The target is the bacterial ATP-dependent Clp protease adapter protein ClpS.

Target sequence: MCAGKKSGRSGWDLARELTGNQSGVSEKSRTRTQQPPLFRVLMHNDDYTTMEFVVEVLQKVFHKSATEANRIMLHIHHQGTGVCGTFPFEIAETRVAQVHRLARQSGFPLRCSLEEA

Starting nanobody, numbered sequentially along the chain: DVQLVESGGGLVQPGGSLRLSCAASGFTASLNAMGWFRQAPGKEREFIGAIRLISGILYYAVSEKGRFTISRDNSKNTLYLQMNSLRPEDTAVYYCAASISRFKSPVSESSYDYWGQGTLVTVSS

The predicted pose of the binder on its target:
């Protein structure tokens, strides 16, 4: 993660773009019975944050096992972005704020963003 | 009170780029989120993206992922929307909005207390 230039990947969530299923349409047609929206936390690759730090954050903030944290870290490295978890908006914001706080305390520009799931 | 003024709209060819600005003035210290929405003719207003002003957390609509980027210049109280790879379907009036709520979801139109007048973006061959 830190030894070279970025791969040029943007913060994509490719799963939602591929489906074309009626999930979004169904949500519109049943607005009165809709459960509260959930948010995916996306973590973005950069050229400065170490792989070790990314793994540490995934374990501490998102409660991933060492094995899963390493898998997600490699996915972010290769694809440019990866999903850290899905939460109600208040929890999702708290987790992103925790990541940013830890990263800045360690001098890293690591960044997360949110999108509605 | 708070006033929001959008600028930067206009005519652009498909595949082009455009940067919209939203200047916030008045009692801006009360604001907790700012966002962008758009409304195409005959369509409902739709969410594009937002930022929490204190934490800097960014939100984006799934449909706009990768093409649109939100940024901010704190010294000028200005929110930006960078739009790339524009398509005719992006033709709409683009609105800036601001919220005083720390707890309401920034993707919901109902969360926003202040709205700009809008700026027209036309993407046409």
């Amino acid at each position: 993660m830190c030894a070279g230039k970025k791969s040029g990947r943007s913060g994509w969530d490719l799963a939602r773009e591929l489906t074309g299923n009626q999930s979004g349409v169904s949500e519109k047609s049943r607005t009165r019975t809709q459960q509260p929206p959930l948010f995916r936390v996306l973590m973005h690759n950069d050229d400065y944050t170490t792989m070790e730090f990314v793994v540490e954050v995934l374990q501490k903030v998102f409660h991933k096992s060492a094995t899963e944290a390493n898998r997600i870290m490699l996915h972010i490295h290769h694809q440019g972005t990866g999903v850290c978890g899905t939460f109600p908006f208040e929890i999702a914001e708290t987790r992103v704020a925790q990541v940013h706080r830890l990263a800045r305390q360690s001098g890293f520009p690591l960044r997360c963003s949110l999108e509605e799931a | 009170d708070v006033q929001l003024v959008e600028s930067g709209g206009g005519l652009v060819q498909p595949g082009g780029s455009l940067r919209l600005s939203c200047a916030a003035s008045g009692f801006t210290a009360s604001l907790n989120a700012m966002g962008w929405f758009r409304q195409a003719p005959g369509k409902e207003r739709e969410f594009i993206g937002a930022i929490r002003l204190i934490s800097g957390i960014l939100y984006y609509a799934v449909s706009e992922k990768g093409r649109f980027t939100i940024s901010r210049d704190n010294s000028k109280n200005t929110l930006y929307l960078q739009m790339n790879s524009l398509r005719p379907e992006d033709t709409a009036v683009y609105y800036c909005a601001a919220s005083i709520s720390r707890f309401k979801s920034p993707v919901s139109e109902s969360s926003y207390d202040y709205w700009g007048q809008g700026t027209l973006v036309t993407v046409s061959s």

Nothing here was measured: all structures and effects on binding are computed predictions.

## Mutant 1: I57A

Q: Would the nanobody edit I57A be predicted to mature affinity?

A: No, predicted affinity erodes relative to the template, meaning the best design so far (here, the starting nanobody). In CDR2, I57 rests against target residues E93 and V96 on a helix and L114 on a strand. With alanine, the binder has no reliably modelled position, perhaps because a methyl group cannot fill that space.

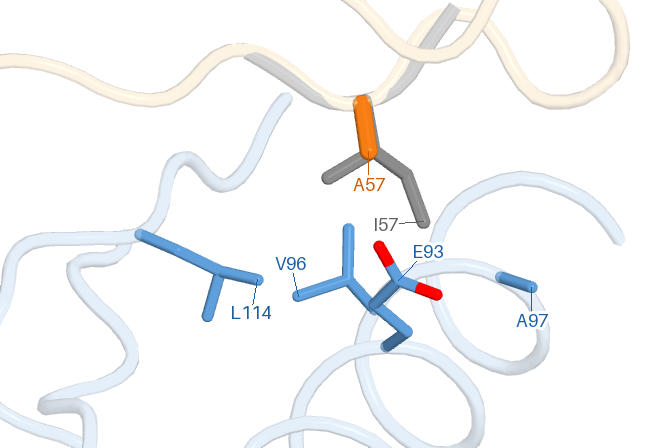
I57A laid onto the template's pose, with the old side chain gray, the new one orange, and target E93, V96, A97 and L114 blue. Only one of the repeated predictions is pictured each time, with dashes for its possible hydrogen bonds; the discussion ignores those that don't recur across predictions.

## Mutant 2: I57V

Q: Briefly: I57V and predicted binding?

A: Impairs it. Valine keeps isoleucine's branching but is one carbon shorter, and the contacts with target E93, V96 and L114 give way to an uncertain docking. Even this small loss of reach seems to matter.

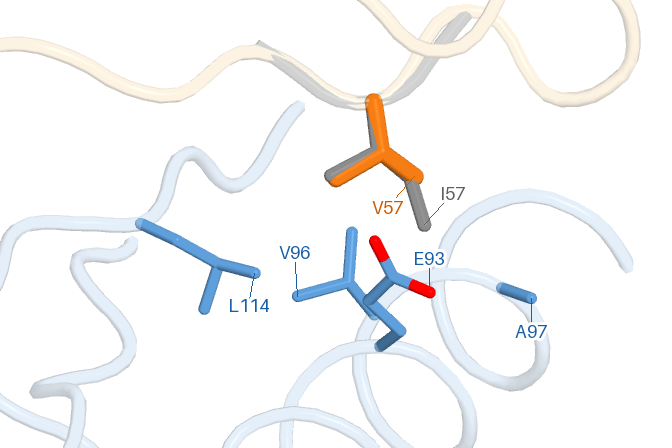
I57V laid onto the template's pose, beside target E93, V96, A97 and L114.

## Mutant 3: I57Y

Q: If we swap in I57Y, is the binder expected to hold the target any differently?

A: Yes, it is expected to lose hold. No trustworthy complex emerges. Tyrosine's large, flat ring may be too bulky for the spot that isoleucine occupies between the target's helix and strand.

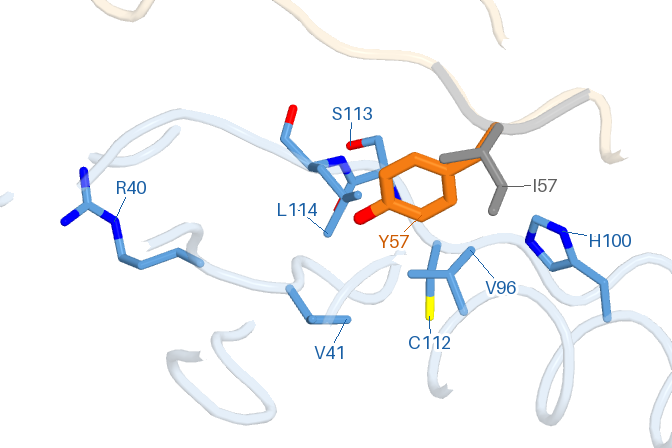
I57Y laid onto the template's pose, near target residues including V96, H100 and L114.

## Mutant 4: R52E

Q: Is predicted binding diminished in the R52E mutant?

A: Yes, diminished. In CDR2, R52 lies against target E93 and forms a salt bridge with it. The mutant cannot be placed with confidence, plausibly because glutamate turns an attraction into a repulsion between two negative charges.

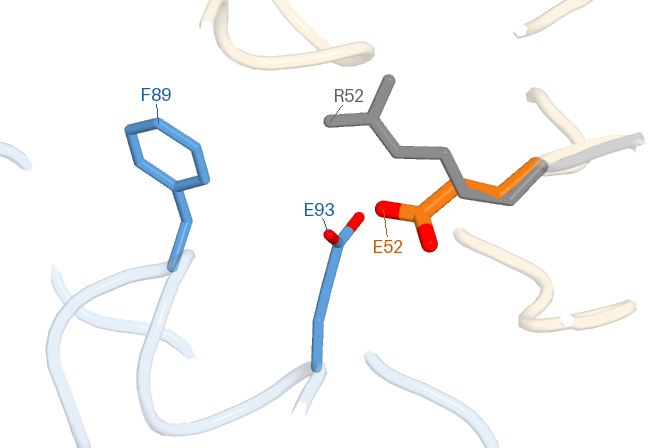
R52E laid onto the template's pose, beside target F89 and E93.

## Mutant 5: F103Y

Q: Would F103Y count as an affinity-maturing edit?

A: No, computed affinity stays about flat, and the template is kept. The binder's pose shifts, but either ring at this CDR3 position only grazes target F89, so the added hydroxyl appears to offer little.

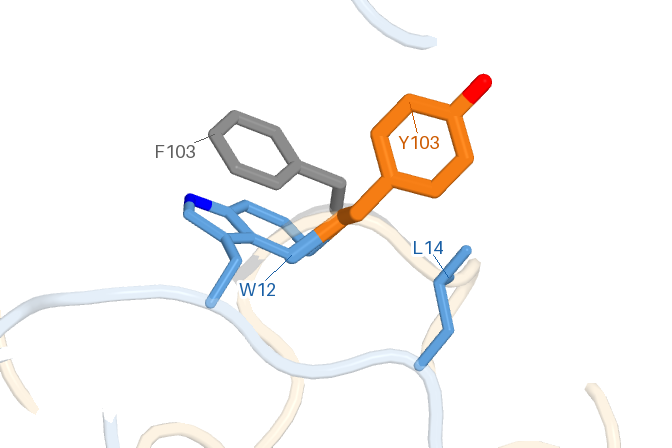
F103Y with target W12 and L14, the old binder laid onto the new pose.

## Mutant 6: V107Y

Q: In short: V107Y and modelled binding?

A: Impairs it. In CDR3, V107 sits against F39 on a target strand. With tyrosine, no dependable binding arrangement is found, which suggests that a compact side chain fits beside that ring better than a bulky one.

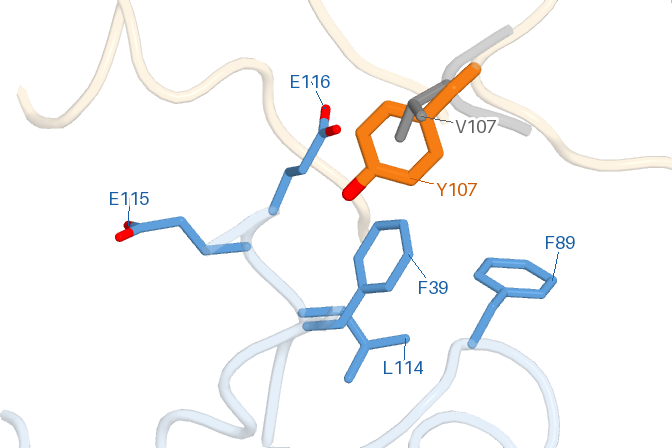
V107Y with target F39, F89, L114, E115 and E116.

## Mutant 7: I57M

Q: With I57M swapped in, does the predicted hold on the target change?

A: Yes, it loosens. Isoleucine's fit against target E93, V96 and L114 is replaced by an unreliable placement. Methionine is similarly sized and hydrophobic, but flexible and unbranched, so shape probably matters here as well as size.

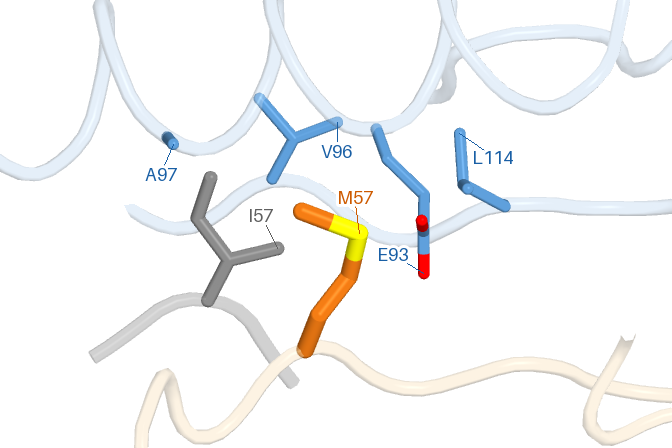
I57M with target E93, V96, A97 and L114.

## Mutant 8: R52Y

Q: Does R52Y diminish computed binding?

A: Yes, it does. Tyrosine cannot reproduce arginine's salt bridge to target E93, and the docking becomes uncertain. Since neutral and acidic replacements both fare worse, the positive charge is probably important.

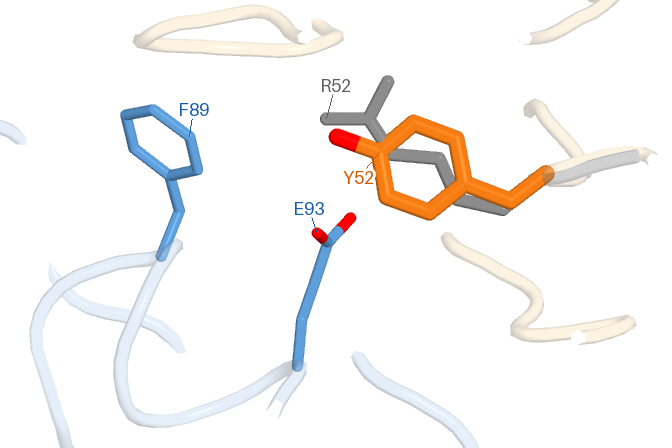
R52Y laid onto the template's pose, beside target F89 and E93.

## Mutant 9: I100T

Q: Would I100T be considered affinity-maturing?

A: No, predicted affinity stays roughly level, and the starting nanobody remains the template. The pose moves, but neither residue at this CDR3 position keeps a consistent contact with the target, which may explain the tolerance.

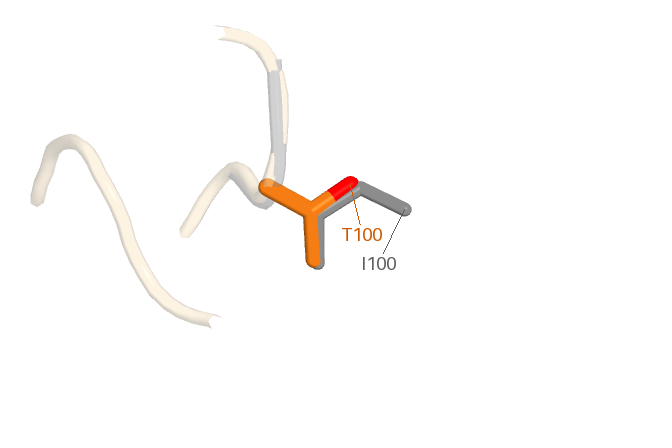
I100T, the old binder laid onto the new pose, with no target residue close enough to draw.

## Mutant 10: S105P

Q: Briefly: S105P and predicted binding?

A: Improves it greatly, and this mutant becomes the template. In CDR3, S105 leans on target F89; proline meets both F89 and F39 as the binder repositions. Its nonpolar ring likely suits these aromatic side chains better than serine's hydroxyl, and its restricted backbone may steady the loop.

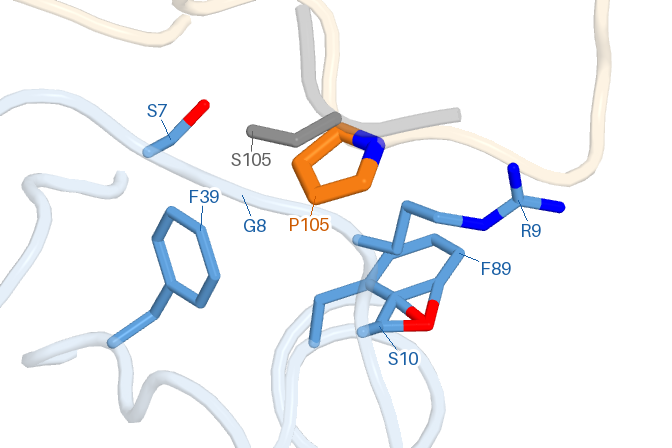
S105P with target residues including F39 and F89, the old binder laid onto the new pose.

## Mutant 11: Y112F

Q: If we swap in Y112F, does the binder hold on any differently?

A: Yes, it is predicted to hold on better, so Y112F joins S105P in the template. Removing the hydroxyl shifts the pose, yet neither version of this CDR3 residue steadily touches the target. The contacts do not explain the gain.

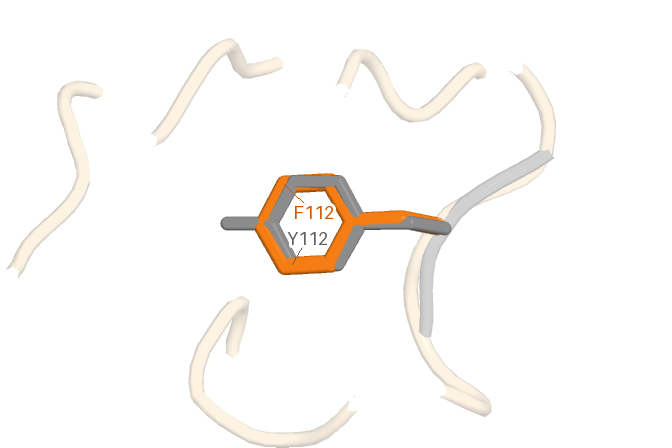
Y112F, the old binder laid onto the new pose, with no target residue near enough to show.

## Mutant 12: V107R

Q: Is modelled binding diminished in the V107R mutant?

A: Yes, sharply, so valine stays. Arginine retains the contact with target F39 and adds a salt bridge to target E116, while binder Y59 and P106 gain contact with target F89 in an altered pose. These additions do not account for the loss. As with tyrosine here, a large side chain may disturb the fit.

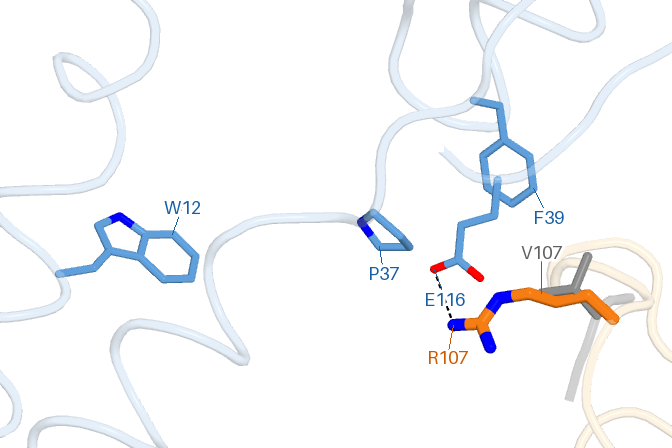
V107R with target W12, P37, F39 and E116.

## Mutant 13: F103D

Q: Would F103D qualify as an affinity-maturing edit?

A: Yes, it matures predicted affinity and is carried into the template. Aspartate, like phenylalanine, only brushes target F89, although the pose changes. A smaller, charged residue may suit the interface's edge, but no direct contact shows why.

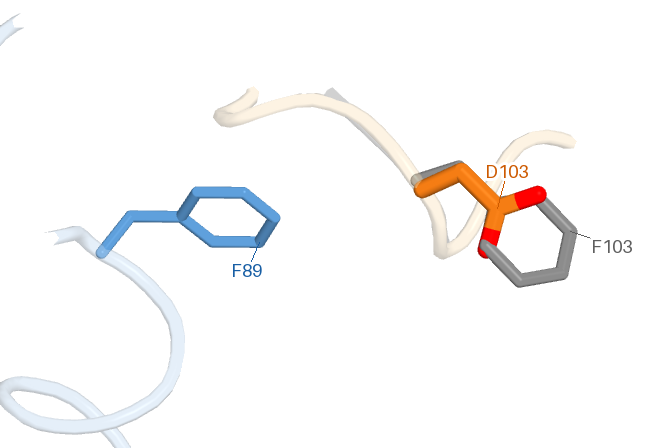
F103D beside target F89.

## Mutant 14: L58I

Q: L58I and computed binding?

A: No real effect, and the template keeps leucine. Either residue at this CDR2 position hydrogen-bonds through its backbone to the backbone of target L114. That bond uses no side-chain atoms, which probably explains the result.

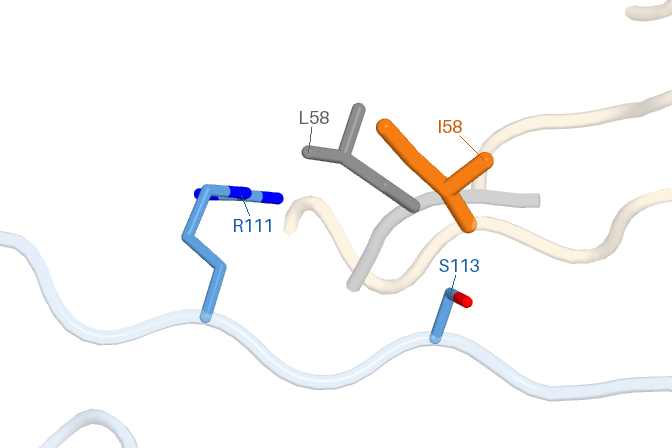
L58I with target R111 and S113.

## Mutant 15: Y59F

Q: With Y59F swapped in, is the hold on the target any different?

A: Yes, the predicted hold is far weaker, so tyrosine stays. In CDR2, Y59 nestles against target F39, E93 and L114 and hydrogen-bonds to E93. Phenylalanine keeps that packing but cannot make the bond. In the shifted pose, it and binder P106 reach target F89, while binder R52 stops packing against E93. The hydroxyl appears to anchor this region in a way that extra nonpolar contact cannot replace.

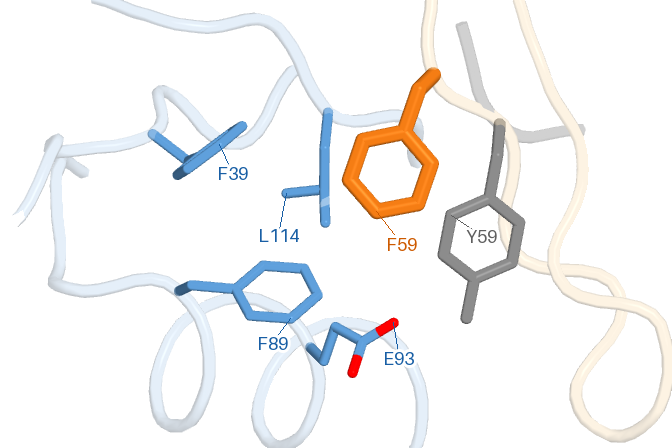
Y59F with target F39, F89, E93 and L114.

## Mutant 16: L58T

Q: Is binding expected to diminish with L58T?

A: No, it is essentially undiminished in the prediction, and the template is unchanged. Polar threonine preserves the backbone hydrogen bond to target L114, again suggesting that the main chain does the work here.

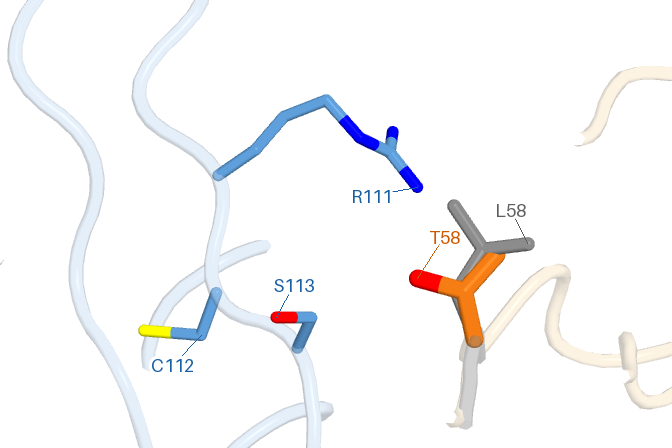
L58T with target R111, C112 and S113.

## Mutant 17: D103Y

Q: Would D103Y be considered an affinity-maturing change?

A: No, it erodes computed affinity, so aspartate stays. The pose shifts, but both residues merely skim target F89, leaving the cause unclear. The result fits the earlier comparisons, in which tyrosine matches phenylalanine and aspartate outperforms it.

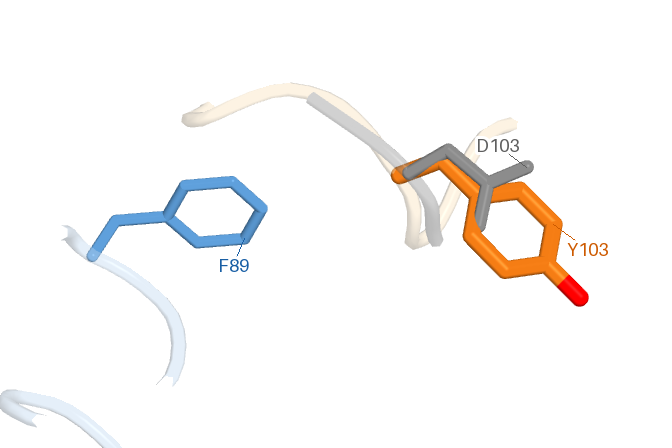
D103Y beside target F89.

## The resulting design

The best design carries S105P, Y112F and F103D. It is predicted to bind far better than the starting nanobody, with a confidently modelled interface.

Its sequence: DVQLVESGGGLVQPGGSLRLSCAASGFTASLNAMGWFRQAPGKEREFIGAIRLISGILYYAVSEKGRFTISRDNSKNTLYLQMNSLRPEDTAVYYCAASISRDKPPVSESSFDYWGQGTLVTVSS

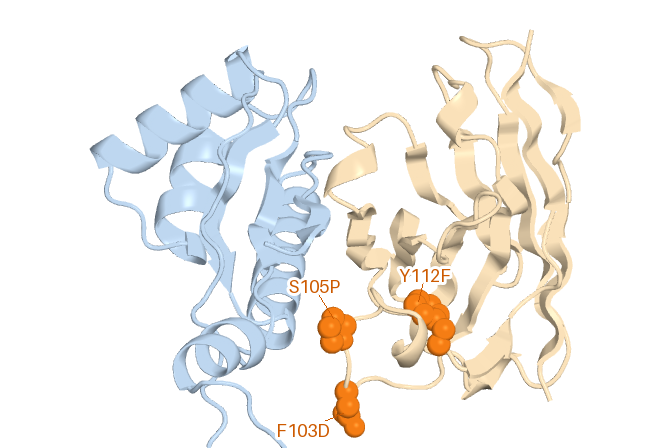
The whole final complex, with the target pale blue, the binder pale orange, and side chains that differ from the start as orange spheres.

## What ClpS wants from a binder

In CDR2, the predictions favor positively charged R52 and hydroxyl-bearing Y59, both engaging target E93, and isoleucine at 57, fitted against target E93, V96 and L114. Binder L58 and framework Y60 pair backbone to backbone with target L114, and position 58 also accepts isoleucine or threonine. Framework V62 rests on target E115, though neither it nor Y60 is varied here.

In CDR3, they favor compact nonpolar residues on the target's aromatic patch: P105 against F39 and F89, and V107 against F39. Binder D103 and F112 are also preferred, despite having little or no direct contact.

The predictions argue against reshaping binder residue 57, removing the positive charge at 52 or the hydroxyl at 59, returning an aromatic ring to 103, or enlarging 107, even when that brings a new salt bridge.